Reshaping an antibody against ribosomal protein eL31

We start with an antibody Fv whose heavy chain (HC) and light chain (LC) lie across a helix and neighboring strands of the large ribosomal subunit protein eL31 from Aeropyrum pernix. Every structure and outcome here is computed, and none is measured.

Target: MPSEGTWVYVVNLRRVYWGRRTRRAIRAVRMVREFVRRHTKADEVVIDNELNNYIWSRSREKPPARVKIIVSIREEEPEEGGERIRKAVVRLAGRKLRPGRYKG

Starting design: VH: QVQLQQSGPRLVRPSQTLSLTCAISGDSVSSDSAAWSWIRQSPSRGLEWLGRTYYRSDWYNDYAVSVKSRITVNPDTSRNQFTLQLNSVTPEDTALYYCARHDYNPFGYYFDYWGQGTLVTVSS VL: QSALTQPASVSGSPGQSITISCTGTSSDVGGWDYVTWYQQHPDKAPKVLLYEVSNRPSGVSSRFSGSKSGNTASLTISGLQAEDQADYHCSSYTYDSTWVFGGGTKLTVL

In silico complex, binder last:
């Protein structure tokens, strides 16, 4: 069954405010990465610069409470014949984009 | 329909600053679903993306490594335009300069609207 | 930064099919599916022919098709016509959140 495609998710980041203030943006990026791994089973997650910048937009202490993301999944075989890997590339989504599956 | 209209000087002396303006109609420079780029074209290097500005809760820029130390791209929300500043130009910066838009959607990461182009010559 | 490799020129006769290649790396053409082909006639800005490897915007002829295998994308023009004589550029988004372009291919219709 093909497992490639494009999805839009909303990620709740409020729990980063329960920890140290100086690490909130770092943890927010980590939460997005872990969210994507969990929901897509990705082996590698590439975070687009625009998404990273948005999470850091006010300061490392004030990440957004929620972020909407576009996740594109592909499976790759290394040229040398290793195991297939699942790679997710993650972008910031526009506000009007509804969550759900868009391509796949 | 989105339209991009460029303006700015066509002749710049070496070591000076190249400055260009791109006026936008049919969209807002502060649209949170678009981004605004400068791209140049020369016979020796072809098309070359230089940088962008975009609004996502705040303003951000991304710049090509080759020009990062010399480039600034700024929005002007009151005039609905954005500008290019390229410092310390040399004759190698002679090119046809375009402004362009791209839309952030699951299917697009391409430049759908382009300005008319401005040929900028850097020479003494 | 990496440039994408295209042939400098290709030619064909009316009615034939031609293919233009665009080779990059695993962090651009091979990494994302955001490969775009632009057509550029003399003294005009580039115009999108294909985006996301193979999708045609409204108004683009089905004679233009695209594909990708590994780090190489291809543009195929079938039923070649005189007005197809132009420069063709590929581009790709990169893992560094930038764009790279090929050097361009001049298509001559014989």
């Amino acid at each position: 069954m093909p497992s490639e495609g494009t999805w839009v998710y909303v990620v709740n980041l409020r729990r980063v405010y329960w920890g140290r203030r100086t690490r909130r943006a770092i943890r927010a990026v980590r939460m997005v990465r872990e969210f994507v791994r969990r929901h897509t089973k990705a082996d590698e997650v590439v975070i687009d610069n625009e998404l990273n910048n948005y999470i850091w937009s006010r300061s490392r202490e004030k990440p957004p409470a929620r972020v909407k993301i576009i996740v594109s999944i592909r499976e790759e075989e290394p040229e040398e014949g290793g195991e297939r890997i699942r790679k997710a590339v993650v972008r910031l989504a526009g506000r009007k984009l509804r969550p759900g599956r868009y391509k796949g | 329909q989105v339209q991009l209209q460029q303006s700015g000087p066509r002749l710049v002396r070496p070591s000076q600053t190249l400055s260009l303006t791109c006026a936008i109609s049919g969209d807002s420079v502060s649209s949170d679903s678009a981004a605004w780029s400068w791209i140049r074209q020369s016979p020796s290097r072809g098309l070359e993306w230089l940088g962008r500005t975009y609004y996502r809760s705040d303003w951000y820029n991304d710049y090509a490594v080759s020009v990062k130390s010399r480039i600034t791209v700024n929005p002007d929300t009151s005039r609905n335009q954005f500008t290019l500043q390229l410092n310390s130009v040399t004759p190698e910066d002679t090119a046809l300069y375009y402004c362009a838009r791209h839309d952030y959607n699951p299917f697009g990461y391409y430049f759908d609207y382009w300005g008319q182009g401005t040929l900028v010559t850097v020479s003494s | 930064q990496s440039a994408l490799t295209q042939p400098a020129s290709v030619s064909g006769s009316p009615g034939q099919s031609i293919t233009i290649s665009c080779t990059g790396t695993s962090s651009d053409v091979g990494g994302w599916d955001y490969v775009t082909w632009y057509q550029q006639h003399p003294d005009k800005a580039p115009k999108v022919l294909l985006y996301e490897v193979s999708n045609r915007p409204s108004g683009v002829s089905s004679r233009f098709s695209g594909s990708k295998s590994g780090n190489t994308a291809s543009l195929t023009i079938s039923g070649l016509q005189a007005e197809d004589q132009a420069d063709y550029h590929c581009s790709s988004y990169t893992y560094d959140s930038t764009w790279v372009f090929g050097g361009g291919t001049k298509l001559t219709v014989l």

Numbering is sequential along each chain. Antibody residues carry HC or LC, and all others belong to the target.

HC Y54, HC R56 and HC Y104 gather around E50 on the helix, while HC P106 and HC F107 rest against target Y102. The light chain hydrogen-bonds to D48 and R91. Elsewhere, salt bridges join HC D32 to R95, LC D33 to R74 and LC E52 to K103. This design is our first reference, the running best on which each mutant is built.

The first mutant, HC N105D + HC P106S + LC S27D, is predicted to leave binding about the same. HC D105 reaches the backbone of R95 and K96, and the serine takes over a backbone hydrogen bond to R91. However, proline's packing against I70, L97 and target Y102 disappears, so gains and losses may cancel. LC D27 has no lasting contact. We keep the reference.

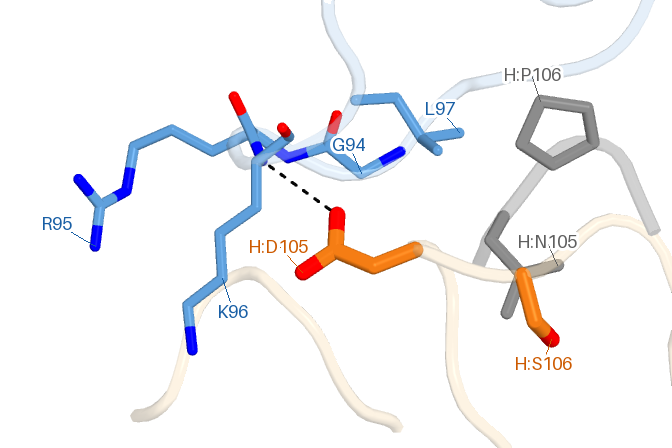
HC P106S and HC N105D near target G94, R95, K96 and L97, with the old binder overlaid on the new pose, old side chains gray, new ones orange and target residues blue. In every panel, a dashed line is a polar contact in that particular model; the discussion ignores those that don't recur across predictions.

Next, HC N105D + HC P106L + LC E52Y is predicted to boost binding. Leucine keeps proline's nonpolar partners and also reaches T6, while HC D105 retains the backbone bond to R91. LC Y52 gives up the K103 salt bridge and lies against G104. Broader packing may explain the gain, though no swap is isolated. All three carry forward.

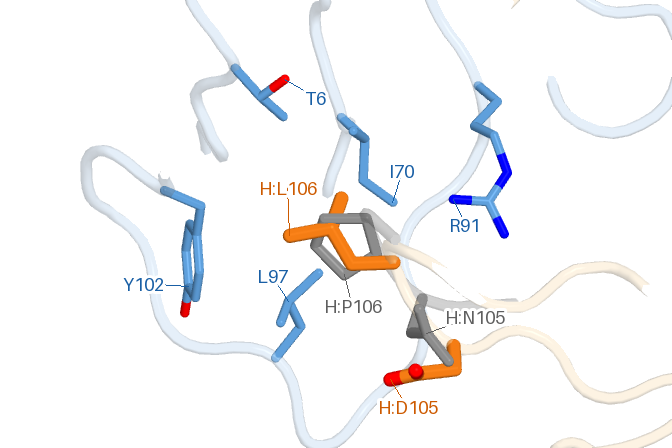
HC P106L and HC N105D with target T6, I70, R91, L97 and Y102.

HC S33R + HC Y109E + LC G30E + LC W32D is far less likely to bind, by the model, and is dropped. In the reference, HC Y109 touches E50 and R91, and LC W32 covers D48 and V89. The mutant cannot be placed reliably, so we can only suspect that replacing rings with carboxylates near acidic residues costs packing and adds repulsion.

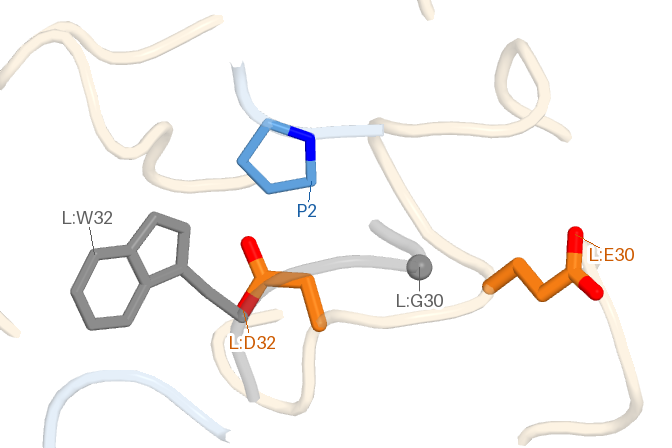
LC W32D and LC G30E with target P2, the old binder overlaid on the new pose.

HC D32Y + LC W32H + LC D33E + LC Y93N is computed to be strongly unfavorable, so the reference stands. The original residues supply salt bridges to R95 and R74, packing against V89 and a hydrogen bond to D48. Disturbing these together plausibly removes too much support, but the new pose is too uncertain to tell us what survives.

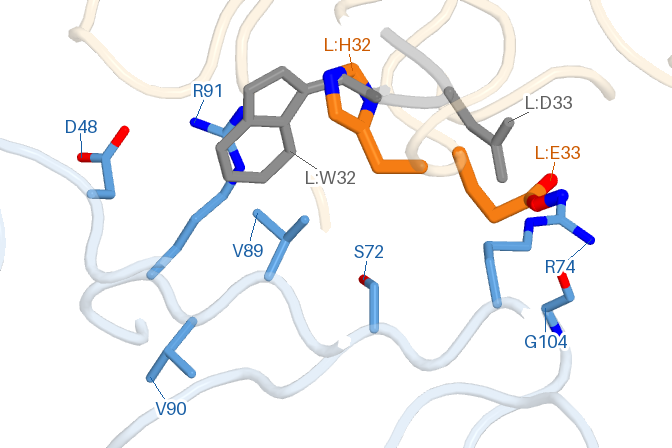
LC W32H and LC D33E near target D48, R74, V89 and R91.

With HC D58K + HC H102Y + HC L106S + LC D96S, the model predicts a slight boost in binding. HC Y102 hydrogen-bonds to E50, where histidine had no stable partner, and HC Y104 gains a backbone bond to G94. These may just outweigh losing the leucine packing, the LC D96 backbone bond to N49 and the HC R56 salt bridge to E50. HC K58, like the aspartate before it, only grazes target S57. This becomes the reference.

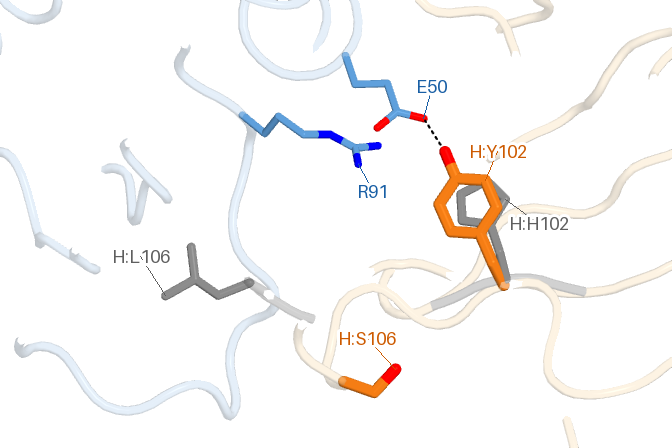
HC L106S and HC H102Y with target E50 and R91, the old binder overlaid on the new pose.

HC R52Y + HC F107M + LC Y95N is predicted to diminish binding sharply. HC Y52 offers E50 a neutral hydrogen bond in place of a salt bridge, and LC N95 loses tyrosine's hold on V46 and K87. Methionine extends the old ring's packing to V8, I70 and L97, a reminder that wider contact at one spot need not improve the whole. None of these swaps is kept.

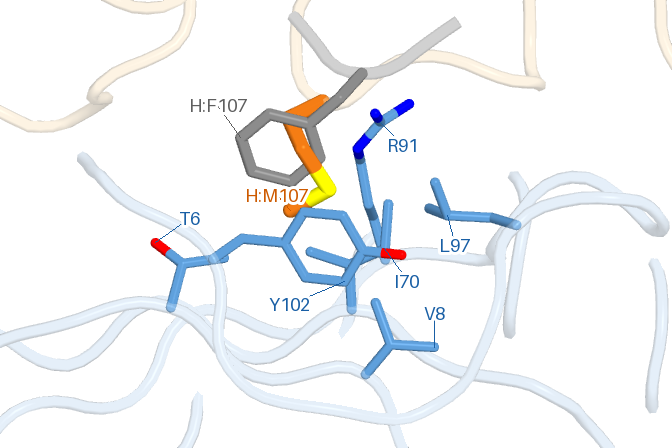
HC F107M among target T6, V8, I70, R91, L97 and Y102.

The single swap HC Y102Q is computed to be roughly neutral. Glutamine loses the hydrogen bond to E50, while LC S54 and LC N55 pick up bonds to K103. The tyrosine's bond therefore seems dispensable, or at least replaceable. The reference stays.

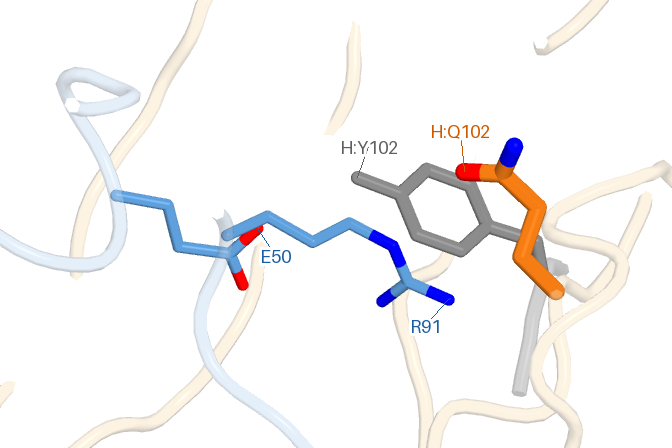
HC Y102Q beside target E50 and R91.

HC R56Y + HC Y102H is slightly less likely to bind, by the model, and is set aside. HC Y56 preserves packing against target Y54 and L92 and adds R95 and the A93 backbone. Histidine drops the E50 bond, and HC Y54 and HC Y60 lose their bonds to N53. A looser grip on the helix may be the cost.

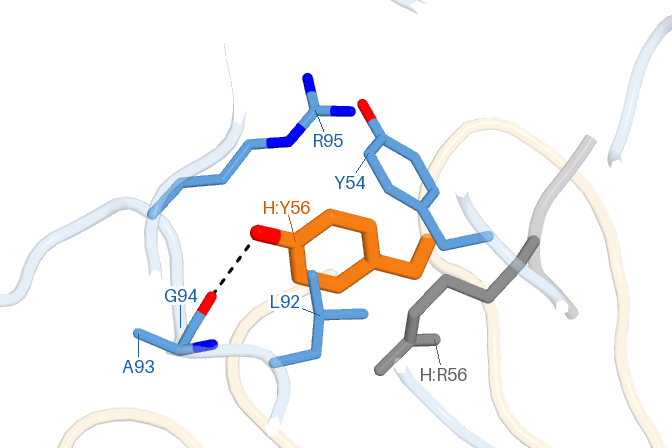
HC R56Y with target Y54, L92, A93, G94 and R95.

For HC Y102H + LC S26K, the computed effect is unfavorable, and we keep neither. Histidine merely brushes E50, and LC K26 loses serine's faint contact with E79. Since glutamine also gives up the E50 bond without penalty, that loss alone is a poor explanation. Histidine itself or the added lysine could be responsible.

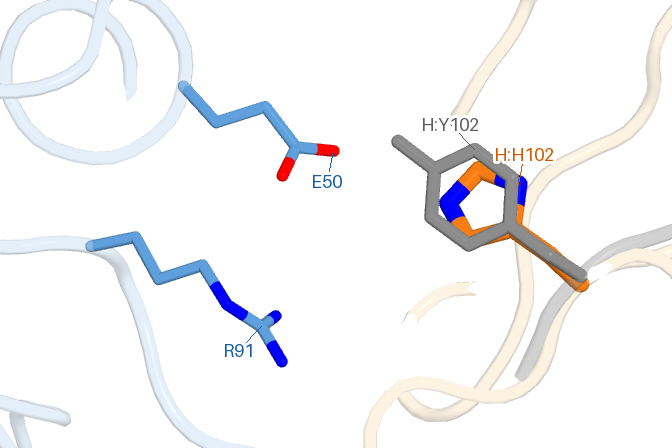
HC Y102H beside target E50 and R91.

HC R101K + HC Y102Q + HC Y109W + LC T94D is predicted to boost binding. Tryptophan stays against R91 but gives up tyrosine's contacts with I70 and the L92 backbone. The other new residues make no persistent contact. As the HC Y102 bond goes, HC R56 regains its salt bridge to E50, and HC D62 no longer crowds that like charge. Better charge pairing and a broad ring against arginine may both help. We adopt all four swaps.

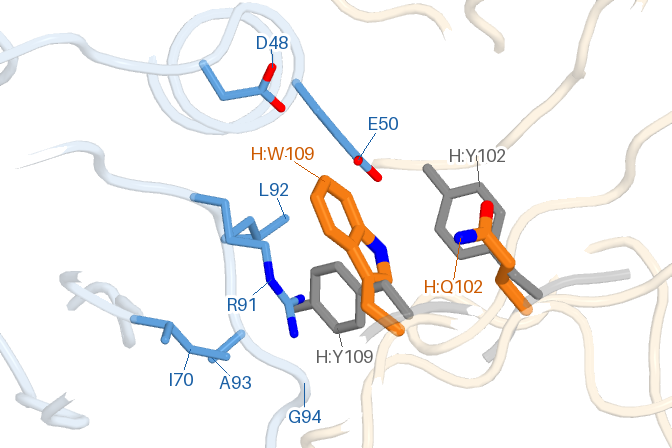
HC Y109W and HC Y102Q near target D48, E50, I70, R91 and L92.

HC R56Y + HC K101R + LC D94T leaves predicted binding essentially level, and the reference holds. Tyrosine exchanges the E50 salt bridge for contacts with R95 and the A93 backbone, perhaps an even trade. The two reversions have no stable target contact before or after.

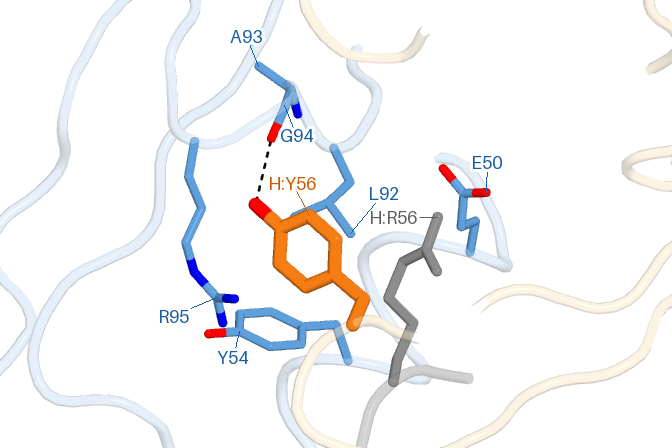
HC R56Y with target E50, Y54, L92, A93 and R95.

On its own, LC S96Q is computed to be unfavorable. Neither side chain engages the target consistently, so direct contacts do not explain this. Some heavy-chain contacts vanish, including the HC Y54 bond to N53, but the same ones vanish in the preceding neutral mutant. Serine stays.

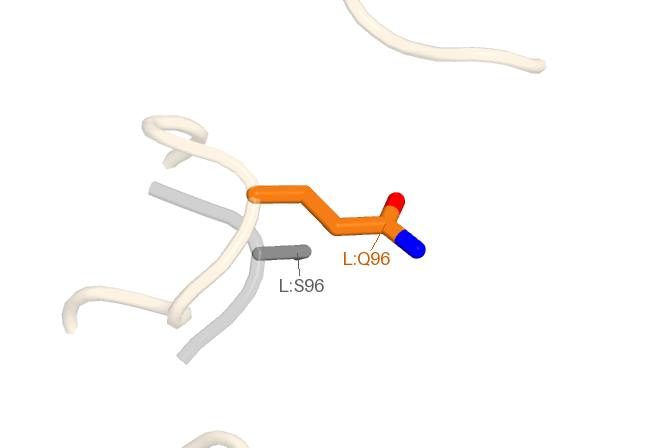
LC S96Q, with no target residue close enough to draw.

HC S57D + LC D94T is about as likely to bind as the reference, by the model, and is not adopted. HC D57 leaves target S57 for a salt bridge with R58, while LC T94 has no regular partner. The new charge pair may simply offset the contacts lost.

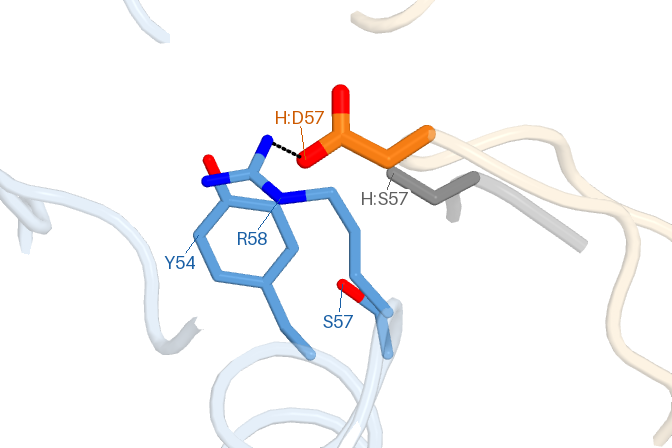
HC S57D near target Y54, S57 and R58.

LC Y52I is predicted to diminish binding. In the reference, tyrosine hydrogen-bonds to T6 and S72 and rests against T6 and K103. Isoleucine, shorter and without a hydroxyl, holds only K103, and HC R56 also loses E50 and L92. Tyrosine's reach and polar tip appear useful here, and we retain it.

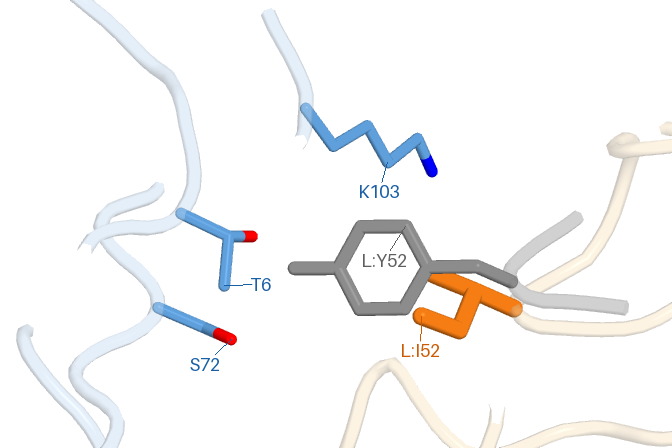
LC Y52I with target T6, S72 and K103.

The best design overall is thus HC D58K + HC R101K + HC H102Q + HC N105D + HC P106S + HC Y109W + LC E52Y + LC T94D + LC D96S. By the model, it is far more likely to bind than the start, with moderate confidence in its interface.

Final design: VH: QVQLQQSGPRLVRPSQTLSLTCAISGDSVSSDSAAWSWIRQSPSRGLEWLGRTYYRSKWYNDYAVSVKSRITVNPDTSRNQFTLQLNSVTPEDTALYYCAKQDYDSFGWYFDYWGQGTLVTVSS VL: QSALTQPASVSGSPGQSITISCTGTSSDVGGWDYVTWYQQHPDKAPKVLLYYVSNRPSGVSSRFSGSKSGNTASLTISGLQAEDQADYHCSSYDYSSTWVFGGGTKLTVL

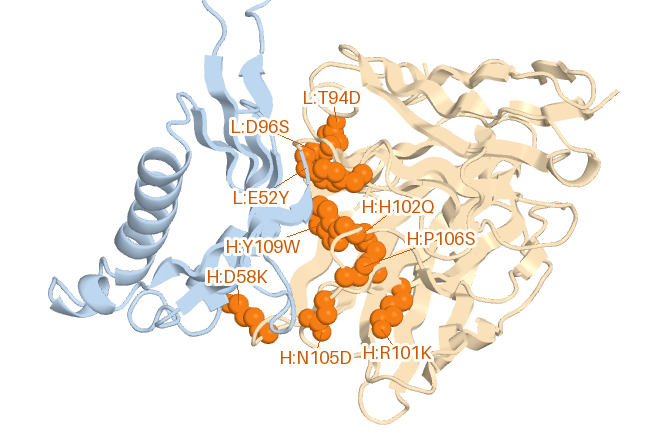
The whole final complex, with the target pale blue, the binder pale orange and side chains that differ from the start as orange spheres.

So what does this target want? The predictions favor aromatic residues along its strands: HC W109 and LC Y34 against R91, HC F107 against T6 and target Y102, and LC W32 and LC Y95 over V89. LC Y52 reaches T6 and S72, and its advantage over isoleucine rests on a single swap, whereas most other preferences are inferred from combinations and contacts.

They also favor hydrogen-bond donors facing the acidic patch, with HC Y104 and HC R56 at E50, and LC Y93 and LC S97 at D48. Aspartates serve elsewhere: HC D32 at R95, LC D33 at R74, and HC D105 along the backbone of R95 and K96. HC position 56 appears to tolerate tyrosine, and HC position 102 takes glutamine or tyrosine, with histidine more doubtful. The predictions argue against glutamine at LC position 96, and most strongly against combinations that replace interface aromatics with small polar or acidic side chains.